Side-chain replacements in a nanobody against dTDP-4-dehydrorhamnose 3,5-epimerase

The target is dTDP-4-dehydrorhamnose 3,5-epimerase: MHTEALALPGCQLVHLDRFEDARGCFVKTYQRAAFEAAGMEPLEGESFYTVSRQGVLRGMHFQIPPAQHAKLVHCQAGRVLDVFIDLRRGSPHYGQHQAIELSGDTGLALYLPAGIAHGFLTLSEQACMSYQVSSPHSPAHDAGIRWDSFGFDWPIAQPVLSERDQRHPALADFDSPFA

The starting nanobody, numbered sequentially rather than by an antibody scheme: EVQLLESGGGLVQPGGSLRLSCAASGFDINSYPMSWVRQAPGKGPEWVSGILREVDFSYYADSVQGRFTISRDNSKNTLYLQMNSLRAEDTAVYYCARLREGIIITGNGLGYILSRGQGTLVTVSS

Every statement about binding here is a prediction drawn from a modelled interface, so structures and outcomes alike are computed, not measured.

Round 1 makes two replacements in the binder's CDR3 loop, I103V and I104Y, and comes out behind the start in the prediction. Originally, I104 rests against target I100 and I103 only grazes it. With both changed, the nanobody has no reliable placement on the target, so there are no new contacts to read, and neither replacement can be singled out.

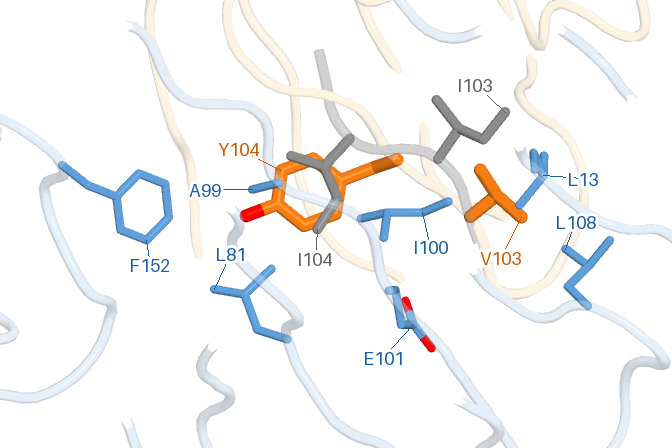
Binder I103V and I104Y near target A99, I100 and E101, with old side chains gray, new ones orange and target residues blue. In every panel, a dashed line is a polar contact in that particular model; the text counts only contacts that most of the models share.

Round 2 tries I104M on the starting design, and predicted binding is essentially unchanged. The flexible methionine keeps the contact with target I100 and also reaches target L6, F84 and A99. Touching more of this hydrophobic patch brings no clear gain, so isoleucine stays.

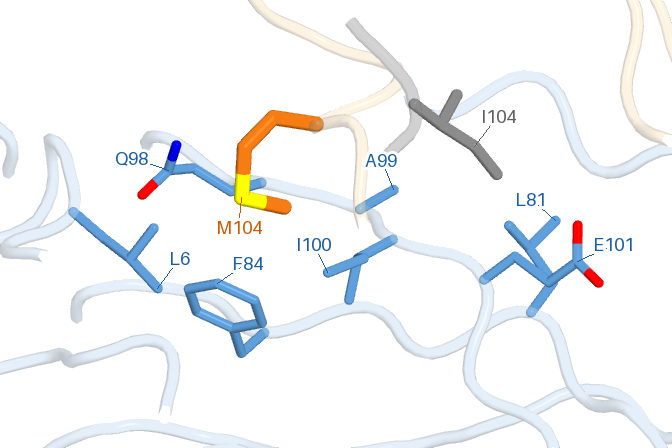
Binder I104M with target L6, F84, A99 and I100.

In round 3, G102N in CDR3 reduces predicted binding. The glycine lies lightly against target I100, E101 and L108, whereas the asparagine variant cannot be placed with confidence. Glycine needs little room and permits unusual backbone angles, and the loop may depend on either property.

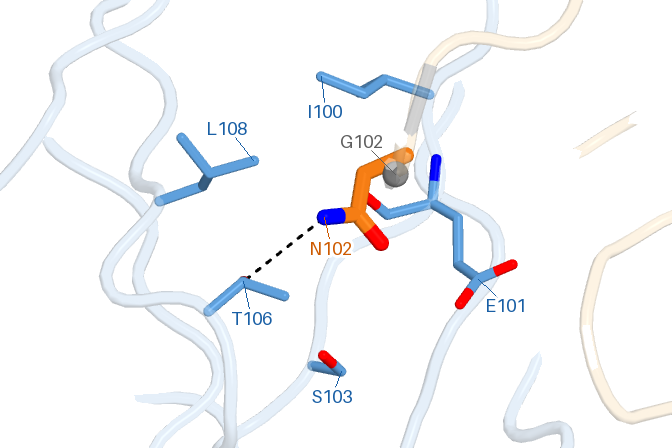
Binder G102N with target I100, E101 and L108.

Round 4 makes I104F, which comes out behind in the prediction. The isoleucine's packing on target I100 gives way to an uncertain pose. Both designs with a ring at 104 have now fallen behind while methionine holds level, which suggests that the site accepts aliphatic chains more readily than broad, rigid aromatics.

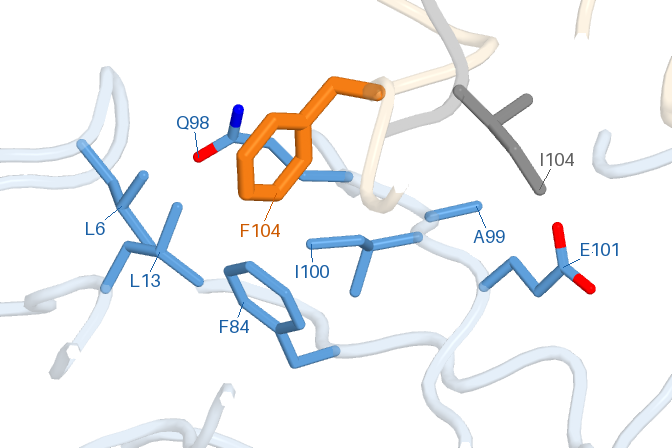
Binder I104F with target L6, F84 and I100.

With E101P in the binder's CDR3, round 5 improves predicted binding. The glutamate only brushes target L108. The proline lightly meets target E101 and T106 as well, and binder R53 now packs against target E101. Proline may steady the loop, and removing a negative charge near a target glutamate may also help. This becomes the best design so far.

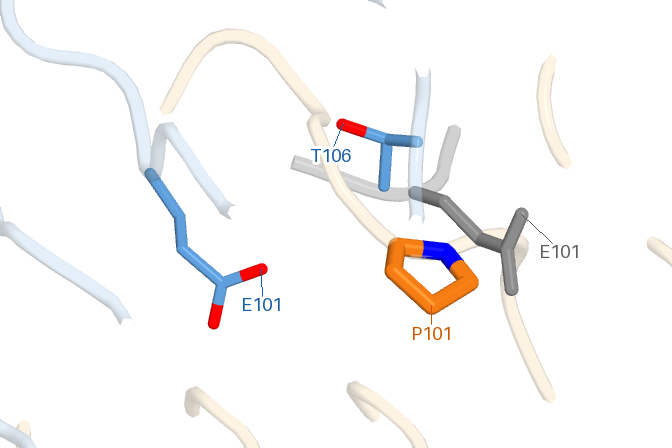
Binder E101P with target E101 and T106.

Round 6 puts R53Q into CDR2 of that design, and predicted binding is greatly reduced. The arginine forms salt bridges with target E101 and D105 and a hydrogen bond to target S103, despite lying near the like charge of target R79. With glutamine, no dependable pose emerges. A neutral amide can hydrogen bond but cannot form salt bridges, so the arginine's charge and reach probably anchor this loop.

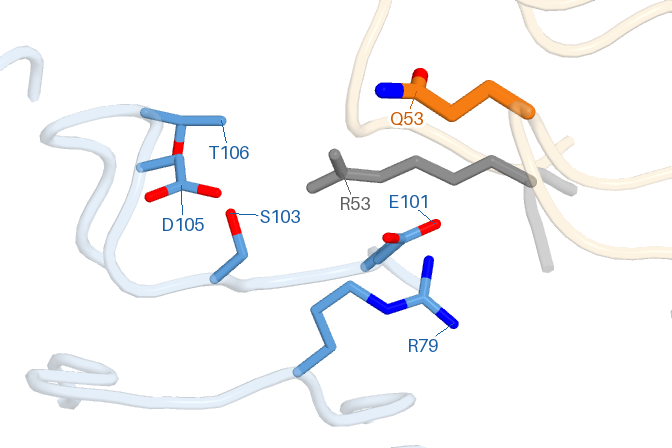
Binder R53Q with target R79, E101, S103 and D105.

F57V, also in CDR2, leaves predicted binding about level in round 7. The phenylalanine lies against target F152 and P155, and the smaller valine retains only P155. A modest hydrophobic contact appears to be enough here, but it offers no advantage, and F57 is kept.

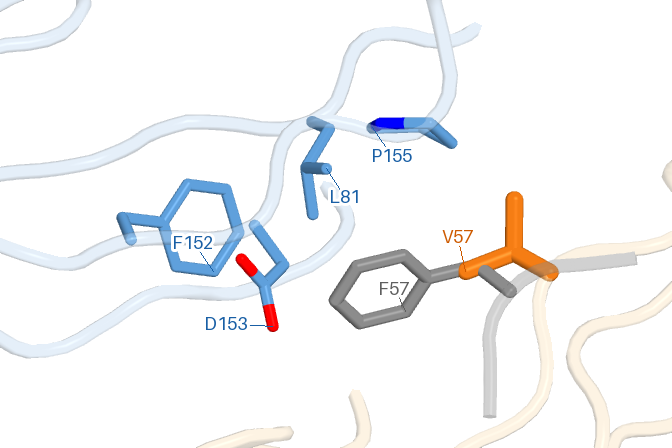
Binder F57V with target F152 and P155.

Round 8 combines I103A and N108Q in CDR3 and comes out ahead in the prediction. I103 skims target A99, I100 and E101, while alanine skims only I100. At this stage, neither asparagine nor glutamine at 108 holds a steady contact. The contacts do not explain the gain, and the credit cannot be divided. Both replacements join E101P in the best design so far.

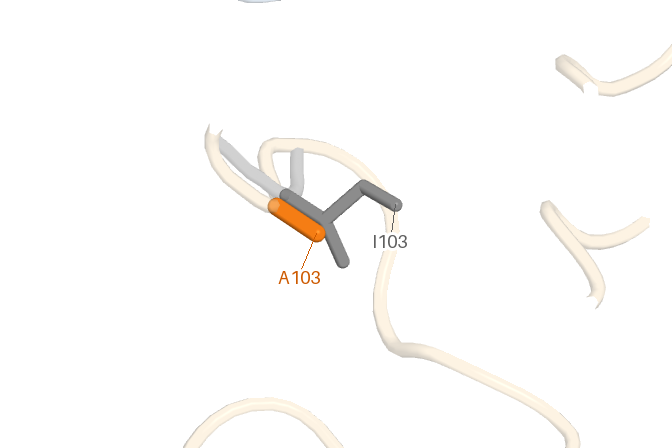
Binder I103A, with no target residue close enough to be drawn.

In round 9, F57R falls far behind in the prediction. In the best design so far, the phenylalanine packs against target L81, F152 and P155. Arginine keeps P155, forms a salt bridge with target D153 and hydrogen bonds to the backbone of target W154, while binder Y59 gains contacts with target F152 and D153. However, position 57 leaves L81 and F152, and binder I105 loses its packing on target I100. Since valine was tolerated, losing the ring is unlikely to be the whole cause. The long, charged side chain may shift the binder at a cost that its new polar bonds do not repay.

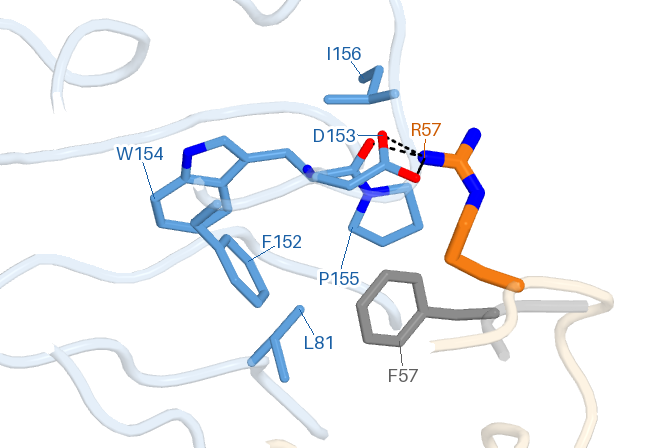
Binder F57R with target L81, F152, D153, W154 and P155.

Round 10 tests A103W in CDR3, and predicted binding is reduced. Alanine just reaches target I100, and tryptophan, for all its size, makes only glancing contact with target A99, I100 and E101. The added bulk finds no firm packing and may disturb the loop instead.

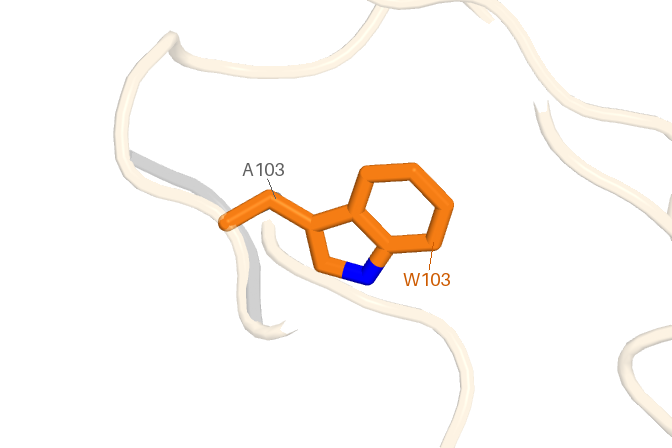
Binder A103W, with no target residue near enough to show.

The replacement in round 11 is G111R in CDR3, and predicted binding is improved. Where glycine has no lasting contact, arginine forms a salt bridge with target E4, and the neighbouring binder Y112 gains a hydrogen bond to the same glutamate. A carboxylate can accept several partners at once, which plausibly accounts for the gain. R111 is carried forward.

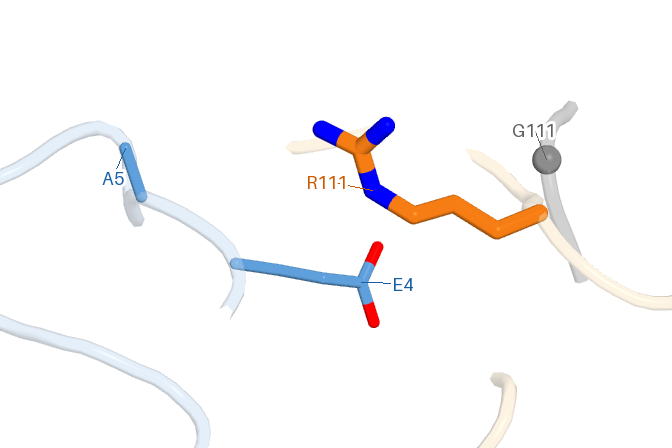
Binder G111R with target E4 and A5.

Round 12 shortens an acidic CDR2 side chain with E54D and comes out even with the best design so far in the prediction. Either residue forms a salt bridge with target R79, so charge seems to matter more than length. Binder V55 also picks up packing on target L123, without evident benefit. E54 remains.

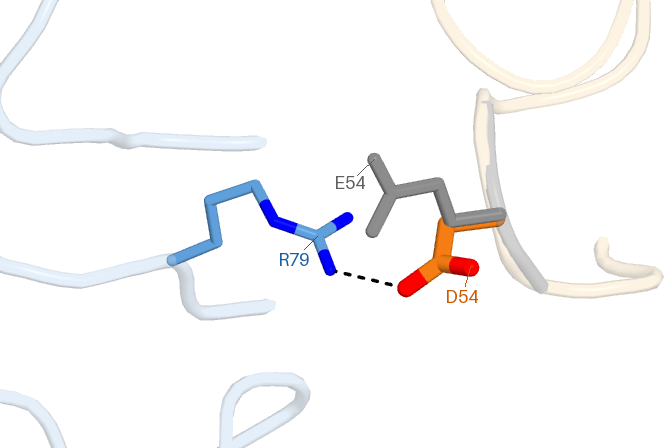
Binder E54D with target R79.

In round 13, T106D in the binder's CDR3 leaves predicted binding much the same. The threonine residue hydrogen bonds to target Q98 through its backbone, and to the backbone of target A99 through both backbone and side chain. Aspartate shows only a hydrogen bond to Q98. The contacts do not reveal why losing the A99 bonds costs so little, and the replacement is not adopted.

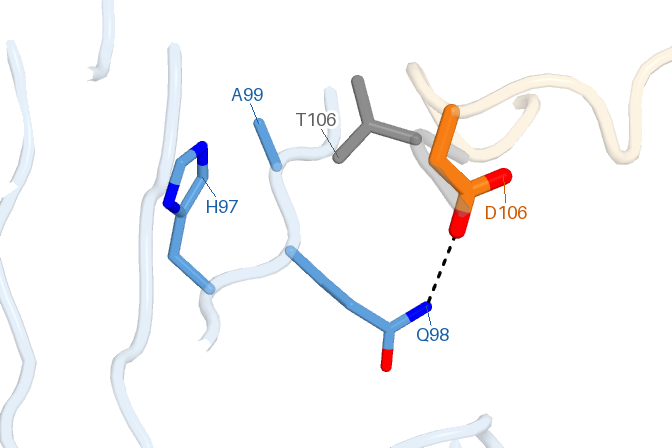
Binder T106D with target H97, Q98 and A99.

Round 14 pairs A103V with G107E in CDR3, and the design comes out behind in the prediction. A103 by now has no steady contact, and valine merely grazes target A99, I100 and E101. Glutamate loses the glycine's light touch on target A7 and Q98, and binder Y112 loses its hydrogen bond to target E4. That more distant loss suggests a shifted loop, though either replacement could be responsible.

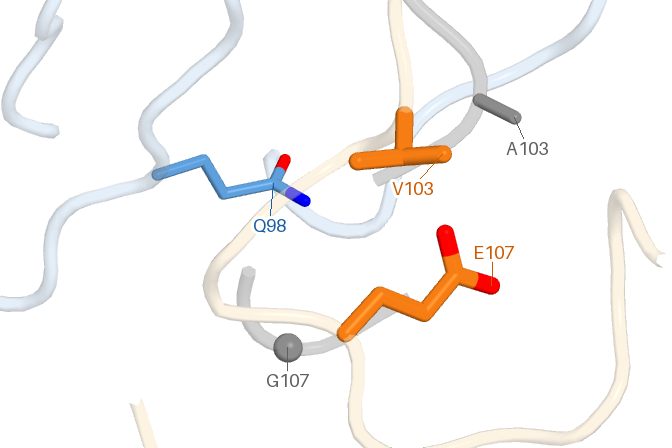
Binder A103V and G107E with target Q98.

Y112F removes a hydroxyl from CDR3 in round 15, reducing predicted binding. Tyrosine hydrogen bonds to target E4 and packs against target H15, whereas phenylalanine only brushes target E4 and L13. A new hydrogen bond from binder R111 to the backbone of target A5 does not make up the difference. The hydroxyl probably both engages E4 and holds the ring in place.

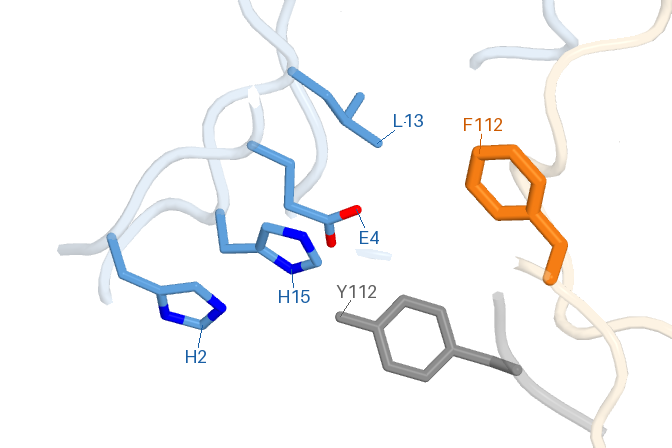
Binder Y112F with target E4, L13 and H15.

Round 16 makes I105L in CDR3, with no appreciable change in predicted binding. Isoleucine sits against target L6 and I100. Leucine keeps I100 and trades L6 for packing and a backbone hydrogen bond with target A99, while binder R111 gains a bond to the backbone of target A5. The exchange appears to balance out, so I105 stays.

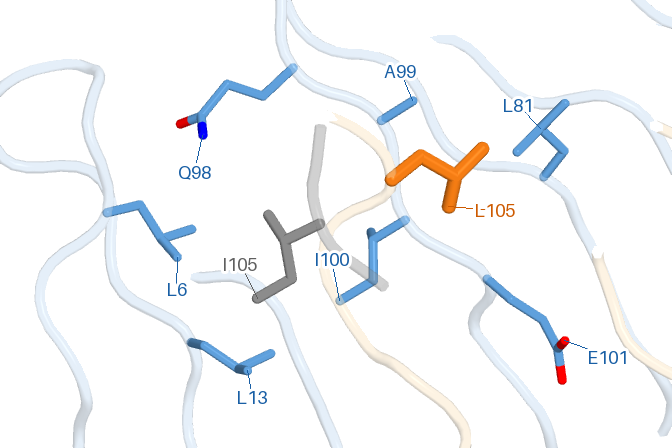
Binder I105L with target L6, A99 and I100.

The best design overall is the one from round 11, which carries E101P, I103A, N108Q and G111R. It comes out far ahead of the start in the prediction, and its interface is modelled with confidence.

Its sequence is: EVQLLESGGGLVQPGGSLRLSCAASGFDINSYPMSWVRQAPGKGPEWVSGILREVDFSYYADSVQGRFTISRDNSKNTLYLQMNSLRAEDTAVYYCARLRPGAIITGQGLRYILSRGQGTLVTVSS

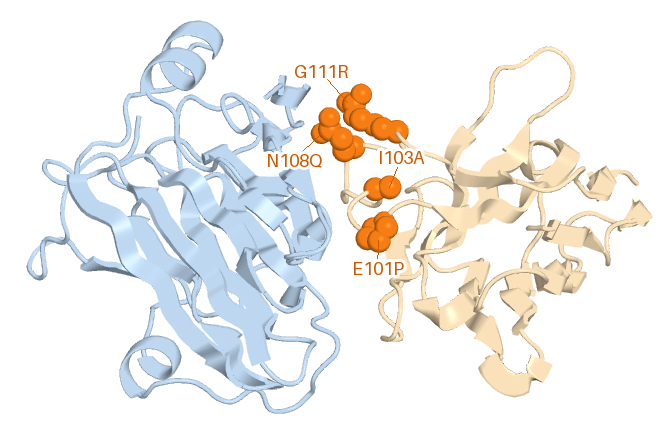
The whole final complex, with the target pale blue, the binder pale orange and the side chains that differ from the start as orange spheres.

Against this target, the predictions favor matched charges together with hydrophobic packing. In CDR2, they favor arginine at 53 for target E101 and D105, an acid of either length at 54 for target R79, and a hydrophobic residue at 57 for target P155. In CDR3, they favor arginine at 111 and tyrosine at 112, both engaging target E4, and aliphatic side chains at 104 and 105 near target I100.

Binder T106 bonds to the target strand at Q98 and A99, though aspartate is tolerated. In the final model, binder P101 packs against target T106, and binder Q108 rests on target L6 while hydrogen bonding to target Q98 and the A7 backbone, although N108Q is never tested alone. The predictions also favor keeping glycine at binder position 102 and, less certainly, small residues at 103 and 107.

The binder changes they disfavor are glutamine at 53 and arginine at 57 above all, followed by aromatic rings at 103 or 104, asparagine at 102 and loss of the hydroxyl at 112. Extra contacts alone are a poor guide, since several replacements add them without improving predicted binding.